Changing an antibody Fv against a bacterial low-complexity protein

The target is a bacterial low-complexity protein, or possibly one domain of it, with the sequence: MSQNCPGCNLQGVDLGEASLMRANLAGANLSNAKLTRANLKWANLKGANLTGADLSGANLAGADLAGANLERANLTGANLEQTNLRGATIDGAIGLDLEKAIR

The starting Fv, with VH and VL each numbered sequentially, is: VH: DVQLQQSGAELVRPGASVKLSCKASGYTFTDYAMHWVKQTPVHGLEWIGAIYPSLDLAAYSQKFKGKATKTADKSSSTAYMELRSLTSEDSAVYYCTINDYKDPTLIYWGQGTLVTVSS VL: DIVMTQSPKSMSMSVGERVTLSCKASENIGNALSWYQQKPEQSPKLLIYGASNRFTGVPDRFTGSGSATDFTLTLSSVQAEDLADYYCGQNYKQPITFGAGTKLELK

The two are predicted to dock like this:
């Protein structure tokens, strides 16, 4: 079964350490969600609301965050290798290391 | 009509396990998250966790990790919660309740299942 | 965890009186606050969601208000069928947490 929840309201959910590789979360509301150390490799997060989300230690390698809102998100220790951040909003994000991301 | 029909009351011994069920009807099972809530006179309403059928994932309150395991059967639109290593502290009414993926509000509640743990 | 504090713990009223119940959150939860009614031996029933929106079928004498940390449920004229326990719950962040409840009784 593919993980398919586009546009879902997942505000404030605790999905720490969740396995979400290749999940479809396009346009989902993940504001203030706990996604610590979650596996989001290759996930579709286009246009997702991640405002205030805790993504510390998350694996976002290859994930698509085009147009996503990452304002005040915690990305400390997150893996951003090849992560698409084109058009993403990052004001106040913590620990964001853009050297390996696609902008 | 949305309905959540829970399994019947359980009388169990300490140390045993019990598996509670919640059969959903009147909506598309994968459009909602299923939550479990414990109610006791001492602690009131306590959220145990949720299962997310569209994600095949479960979330647990830290207090209930190791105590509760939640599963769902999409083909029968039924959610399950197993409570293990039962003690008198697990005696409670347990509700299933749901939110639509568009709004996190817990909208519809099952009738509750009474679990009594006695020696 | 977000602590939800309800007051009073109980309240004795006459039919027709105006009642106000309080719910306070330990941190800003925006409008992510719901009110539930629970009668003896019944499950909770949703009254108010999003702090101020009445759920379908809820009489208009029930009014929710507030935001951020301070919320109220007002019954403009209590009826005999409104005697119940009332709980607030937040759905801003998991774990979802509830107040301890307010019991509404007849004088």
């Amino acid at each position: 079964m593919s993980q398919n929840c586009p546009g879902c309201n997942l505000q404030g959910v605790d999905l720490g350490e969740a396995s979400l590789m290749r999940a479809n979360l396009a346009g989902a509301n993940l504001s203030n969600a706990k996604l610590t150390r979650a596996n989001l490799k290759w996930a579709n997060l286009k246009g997702a609301n991640l405002t205030g989300a805790d993504l510390s230690g998350a694996n976002l390698a290859g994930a698509d965050l085009a147009g996503a809102n990452l304002e005040r998100a915690n990305l400390t220790g997150a893996n951003l290798e090849q992560t698409n951040l084109r058009g993403a909003t990052i004001d106040g994000a913590i620990g964001l290391d853009l050297e390996k991301a696609i902008r | 009509d949305v309905q959540l029909q829970q399994s019947g009351a359980e009388l169990v011994r300490p140390g045993a396990s019990v598996k509670l069920s919640c059969k959903a009807s009147g909506y598309t099972f994968t459009d909602y998250a299923m939550h479990w809530v414990k109610q006791t006179p001492v602690h009131g309403l306590e959220w145990i966790g949720a299962i997310y059928p569209s994600l095949d994932l479960a979330a647990y309150s830290q207090k209930f990790k190791g105590k509760a395991t939640k599963t769902a059967d999409k083909s029968s639109s039924t959610a399950y919660m197993e409570l293990r290593s039962l003690t008198s502290e697990d005696s409670a009414v347990y509700y299933c309740t749901i939110n639509d993926y568009k709004d996190p509000t817990l909208i519809y509640w099952g009738q509750g299942t009474l679990v009594t743990v006695s020696s | 965890d977000i602590v939800m504090t309800q007051s009073p713990k109980s309240m004795s009223m006459s039919v027709g009186e105006r009642v106000t119940l309080s719910c306070k959150a330990s941190e800003n939860i925006g409008n992510a606050l719901s009110w539930y009614q629970q009668k003896p031996e019944q499950s909770p029933k949703l009254l108010i969601y999003g702090a101020s929106n009445r759920f379908t079928g809820v009489p208009d004498r029930f009014t929710g208000s507030g935001s951020a940390t301070d919320f109220t449920l007002t019954l403009s004229s209590v009826q005999a069928e409104d005697l119940a326990d009332y709980y607030c719950g937040q759905n801003y962040k998991q774990p979802i947490t509830f107040g301890a409840g307010t019991k509404l009784e007849l004088k």

All structures and binding effects here are computed, not measured, and may be mistaken.

Problem. In CDR-H2, VH L57 rests against target A18 and L20, while VH D103 in CDR-H3 only grazes target N9. Would VH L57M/D103N be a predicted step backward for this binder?

Solution. Yes, predicted binding worsens sharply, and the starting design stays. The variant has no reliable bound pose. Methionine is longer and more flexible than leucine, and asparagine removes a charge, but either change could be responsible.

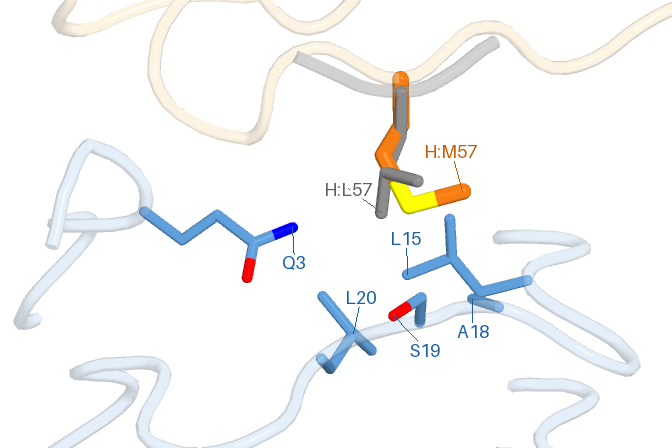
VH L57M near target A18 and L20, with the old side chain gray, the new one orange and target residues blue. Throughout, dashed lines are the polar contacts of just the one model drawn; the description keeps to bonds found in a majority of the models.

Problem. VH Y101 lies against target C5 and C8 and forms a backbone hydrogen bond with target N9. VL K93 in CDR-L3 contacts target N32. How does VH Y101E/VL K93N alter modelled recognition of the target?

Solution. Modelled recognition worsens, so neither change is kept. VH E101 only brushes N9, losing the hydrogen bond and the cysteine contacts, and VL N93 makes only faint contact. A carboxylate probably suits the nonpolar cysteine surface poorly, though the VL change may contribute.

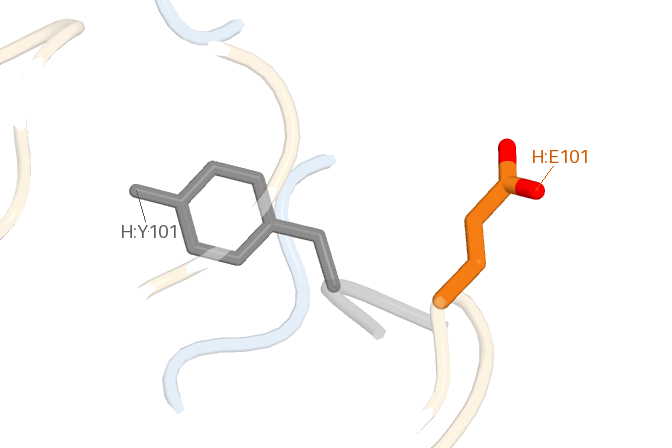
VH Y101E, with the old binder laid onto the new pose and no target residue close enough to draw.

Problem. VL N91 in CDR-L3 just skims target Q11. If the binder carried VL N91S, would its predicted binding get stronger?

Solution. No, predicted binding would stay about the same, and the change is dropped. Serine skims Q11 too, suggesting that either small polar side chain serves at this edge.

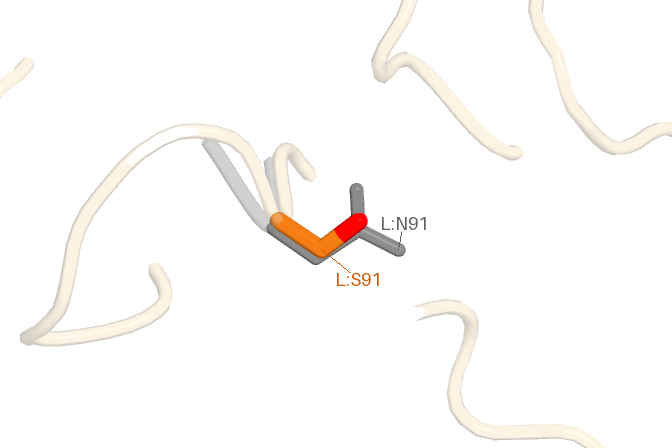
VL N91S, with no target residue close enough to draw.

Problem. VH L57 contacts target A18 and L20, while VH K102 and P104 hardly reach target N9. If we introduced VH L57V/K102R/P104I, should we expect the binder to improve?

Solution. Yes, improvement is expected, and this variant becomes the best design so far. VH V57 meets target L15, I104 lies against target Q11, and R102 remains peripheral. Nearby, VH L55 gains contact with target Q3, L20 and L25. The shorter valine may let CDR-H2 settle onto the target's leucines while isoleucine adds surface, but the credit cannot be divided.

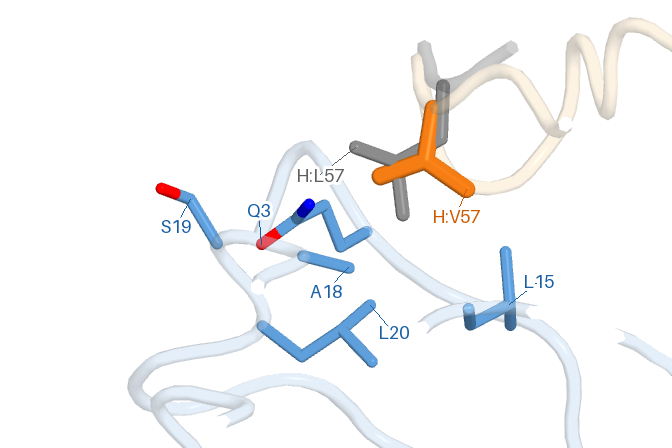
VH L57V near target L15, A18 and L20.

Problem. VH Y52 in CDR-H2 now covers target L10, V13 and L15, and VH N99 in CDR-H3 grazes target N9. Does VH Y52F/N99Y hurt predicted binding?

Solution. Yes, it hurts predicted binding badly, and is not kept. No dependable pose emerges. The tyrosine hydroxyl may matter at VH 52, or a large ring at VH 99 may crowd the loop.

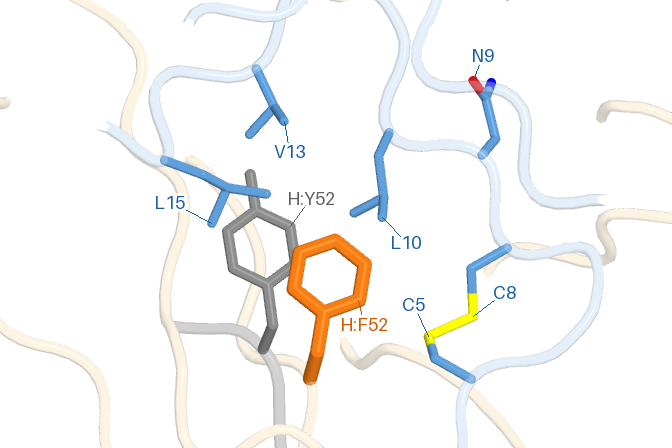
VH Y52F near target L10, V13 and L15.

Problem. VH S54 in CDR-H2 touches target C5 and forms a backbone hydrogen bond with target N4. VL Y92 in CDR-L3 hydrogen-bonds to target Q11 through backbone. Would VH S54F/VL Y92Q be a step backward in the predictions?

Solution. No, it is more like standing still, and the best design so far remains. VH F54 reaches C5 and C8 but loses the N4 bond, while VL Q92 hydrogen-bonds to Q11. VH Y52 loses target L15, and VH L55 trades target C5 and L20 for L10. Gains and losses plausibly cancel.

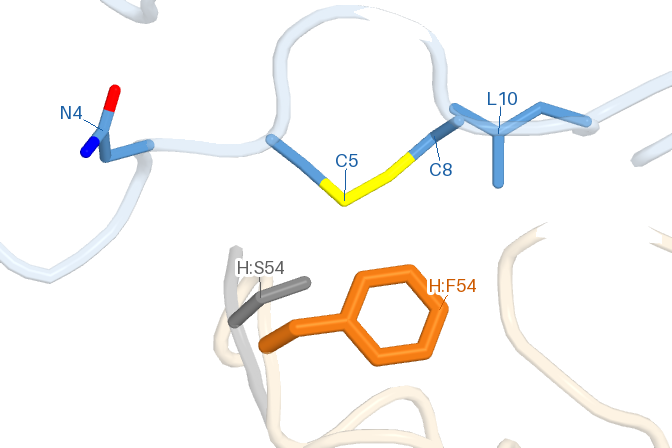
VH S54F near target N4, C5 and C8.

Problem. VH S54 contacts target N4 and C5, and VH D103 brushes target N9. VL Q94 in CDR-L3 rests on target V13 and hydrogen-bonds to the backbones of target G12 and D14. How does VH S54N/D103N/VL Q94D alter predicted recognition?

Solution. Predicted recognition worsens greatly, with no trustworthy pose, and the variant is discarded. Aspartate is shorter than glutamine, cannot donate a side-chain hydrogen bond and would bring negative charge near D14. That is a plausible cause, although VH D103N has also appeared in an earlier large decline.

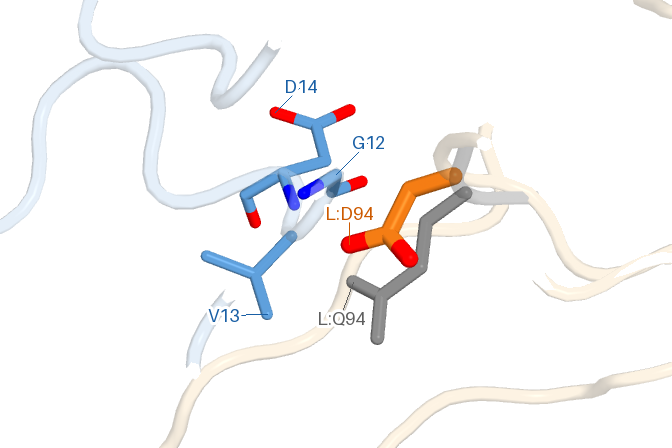
VL Q94D laid onto the earlier design's pose, near target G12, V13 and D14.

Problem. VH Y52 spans target L10, V13 and L15, while VL N91 skims target Q11. If the binder carried VH Y52V/VL N91D, would its computed binding get stronger?

Solution. No, computed binding would weaken greatly instead, so both changes are dropped. The pose becomes uncertain. Valine probably cannot cover the hydrophobic patch as tyrosine does, though the new VL charge may also cost something.

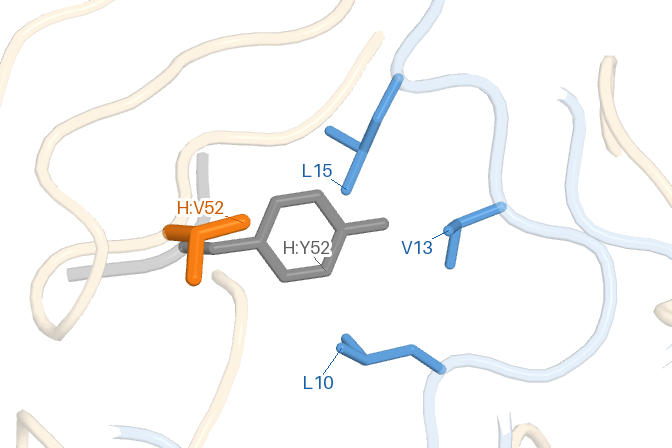
VH Y52V laid onto the earlier design's pose, near target L10, V13 and L15.

Problem. VH S54 sits against target C5 with a backbone bond to target N4, and VL Y92 hydrogen-bonds to target Q11. If we introduced VH S54A/VL Y92R, should we expect the binder to improve?

Solution. Yes, improvement is expected, and both changes enter the best design so far. VH A54 keeps serine's contacts, and its methyl group may suit the nonpolar cysteine better. VL R92 loses the hydrogen bond and only brushes target Q11, G12 and N32, so the contacts alone do not explain the gain.

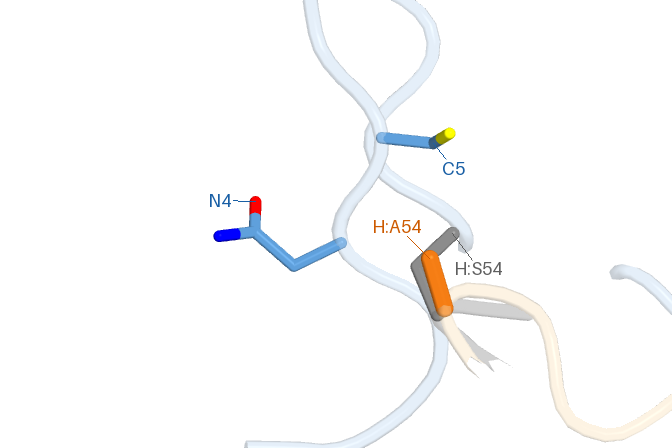
VH S54A beside target N4 and C5.

Problem. VH Y101 now touches target C5, C8 and L10 and retains its backbone bond with target N9. Does VH Y101L hurt predicted binding?

Solution. No, it helps predicted binding, and joins the best design so far. Leucine keeps the N9 bond and the C8 contact but gives up C5 and L10. VH V57 gains target L20, while VH Y52 loses target V13. A smaller hydrophobic side chain may let the neighboring loop seat better. Since this change comes alone, the gain is its own.

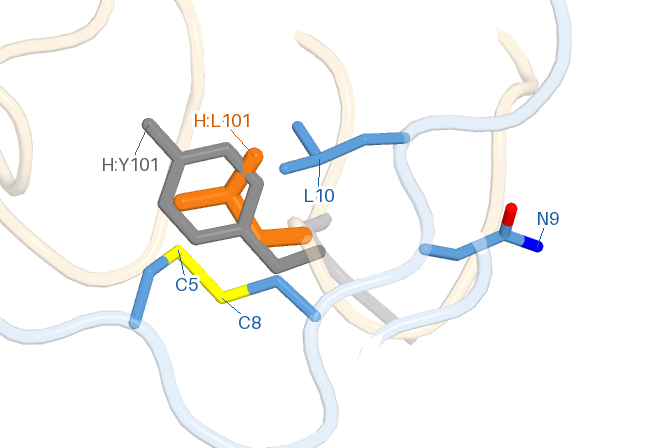
VH Y101L near target C5, C8, N9 and L10.

Problem. VH Y52 rests on target L10 and L15, VH N99 has no lasting target contact, and VL K93 touches target G12. Would VH Y52F/N99R/VL K93I be a predicted step backward?

Solution. Yes, predicted binding worsens sharply, and nothing is carried forward. VH F52 trades L15 for target V13, and VH V57 loses target L20. VH R99 gains a hydrogen bond to the backbone of target N9, while VL I93 still touches G12. A shift of CDR-H2 away from those leucines may outweigh the new bond.

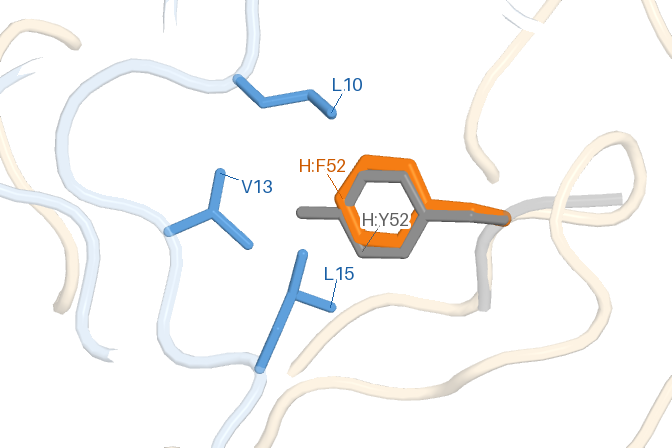
VH Y52F near target L10, V13 and L15.

Problem. VH Y52 contacts target L10 and L15, and VL Q94 runs along target G12, V13 and D14. How does VH Y52F/VL Q94I alter modelled recognition?

Solution. Modelled recognition worsens greatly, no convincing pose remains, and the variant is set aside. Both changes remove polar groups. Isoleucine might suit V13, but its side chain cannot hydrogen-bond to the D14 backbone. Either loss could matter.

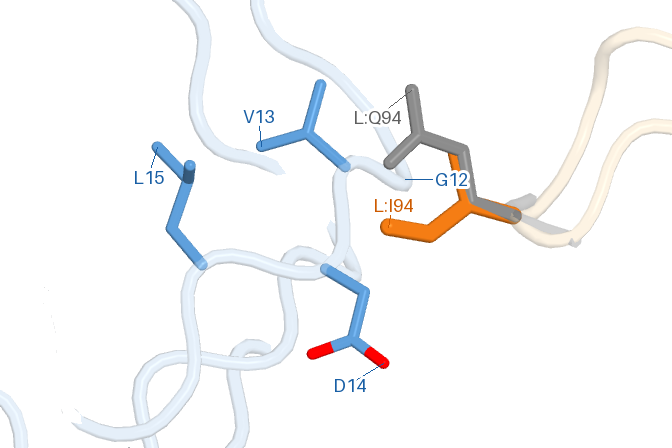
VL Q94I laid onto the earlier design's pose, near target G12, V13 and D14.

Problem. VH L101 touches target C8 and bonds to the backbone of target N9, which VH R102 and D103 only graze. If the binder carried VH L101R/R102T/D103E, would its predicted binding get stronger?

Solution. No, predicted binding would weaken greatly instead, and the changes are dropped. VH R101 keeps the backbone bond but loses C8, T102 and E103 stay peripheral, and VH V57 loses target L20. As with glutamate, a charge at VH 101 probably suits the cysteine surface poorly, though the neighboring changes could also disturb the loop.

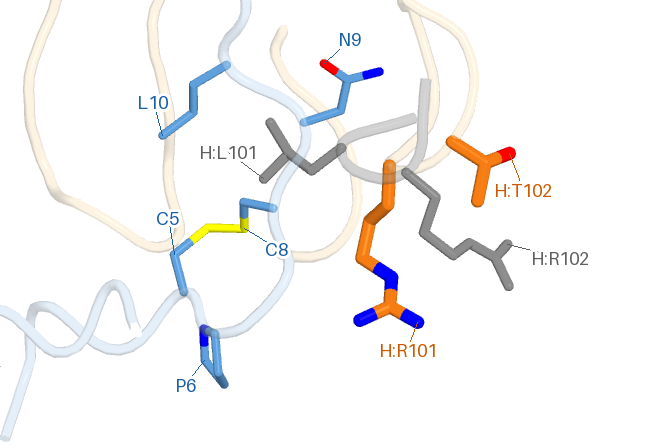
VH L101R/R102T near target C5, C8 and N9.

Problem. VH I104 lies against target Q11, and VL R92 brushes target Q11, G12 and N32. If we restored the starting residues with VH I104P/VL R92Y, should we expect the binder to improve?

Solution. No, expect a decline, so isoleucine and arginine stay. VH P104 loses Q11 and only grazes target N9, while VL Y92 hydrogen-bonds to Q11 and N32. Those bonds may not repay the lost isoleucine contact, or arginine may help in a way the contacts do not show.

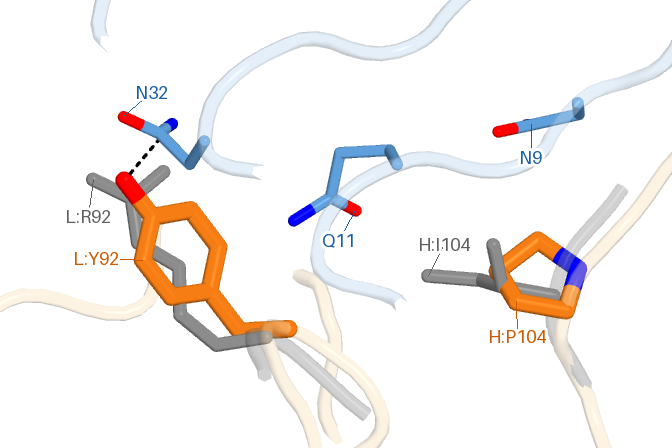
VL R92Y and VH I104P near target N9, Q11 and N32.

Problem. VH Y52 rests on target L10 and L15, VH I104 on target Q11, and VL Q94 along target G12 to D14. Does VH Y52F/I104P/VL Q94L hurt computed binding?

Solution. Yes, it hurts computed binding severely, leaves no reliable pose, and is not kept. Leucine lacks glutamine's amide, and proline offers less reach toward Q11. Every variant with VH Y52F has fared badly, which hints at a role for the hydroxyl, but that change never comes alone.

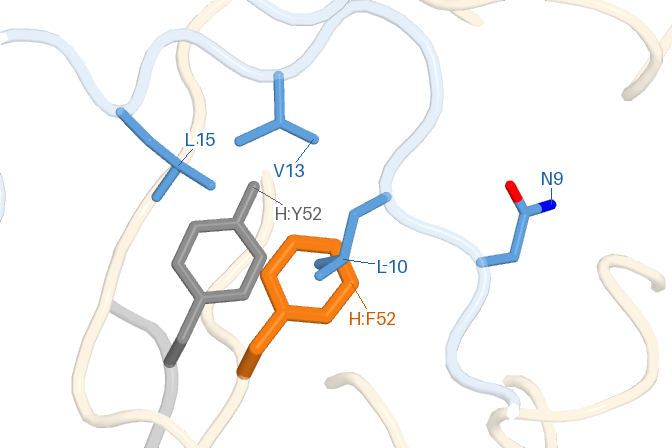
VH Y52F near target L10, V13 and L15.

Problem. VH L101 contacts target C8 and N9, while VL R92 lightly touches target Q11, G12 and N32. Would VH L101F/VL R92Q be a predicted step backward?

Solution. Yes, predicted binding worsens sharply, and neither change is kept. VH F101 keeps the N9 bond and touches target C5, C8 and L10, while VL Q92 hydrogen-bonds to Q11. VH Y52 regains target V13 and VH V57 loses target L20, just as with tyrosine at VH 101. A ring there may seat CDR-H2 less well, though losing the arginine could also matter.

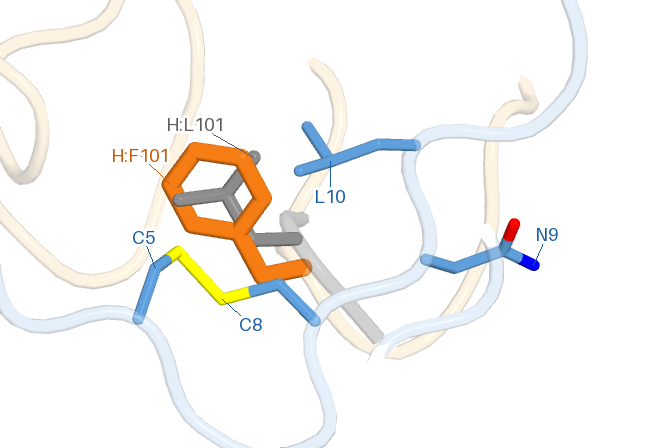
VH L101F near target C5, C8, N9 and L10.

The best design overall carries VH S54A/L57V/Y101L/K102R/P104I and VL Y92R. It is predicted to bind far better than the start, with a confidently modelled interface, and its sequence is: VH: DVQLQQSGAELVRPGASVKLSCKASGYTFTDYAMHWVKQTPVHGLEWIGAIYPALDVAAYSQKFKGKATKTADKSSSTAYMELRSLTSEDSAVYYCTINDLRDITLIYWGQGTLVTVSS VL: DIVMTQSPKSMSMSVGERVTLSCKASENIGNALSWYQQKPEQSPKLLIYGASNRFTGVPDRFTGSGSATDFTLTLSSVQAEDLADYYCGQNRKQPITFGAGTKLELK

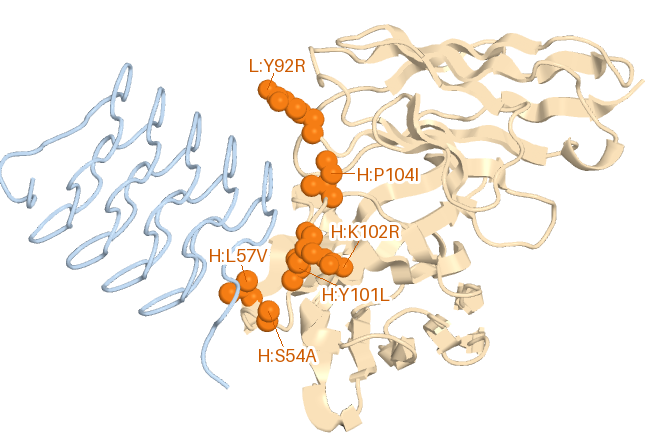
The final complex, with the target pale blue, the binder pale orange and side chains that differ from the start as orange spheres.

Against this target's loops, the predictions favor compact hydrophobic side chains alongside backbone hydrogen bonds. In CDR-H2, they favor tyrosine at VH 52 over target L10 and L15, and a small residue at VH 54 beside target N4 and C5. VH L55 bonds to target Q3 and reaches C5, L20 and L25, while VH V57 covers target L15, A18 and L20. In CDR-H3, leucine at VH 101 meets target C8 and N9, and isoleucine at VH 104 meets target Q11. In CDR-L3, VL K93 and Q94 hold the stretch from target G12 to D14, where glutamine's amide appears useful. Arginine at VL 92 accompanies the better designs for reasons that remain unclear.

The predictions argue against a charge or an aromatic ring at VH 101, and against replacing VH Y52, VH D103 or VL Q94. Only leucine's advantage over tyrosine at VH 101 is isolated, so the other warnings rest on combined changes. Added contacts and hydrogen bonds do not by themselves make a design better in these predictions.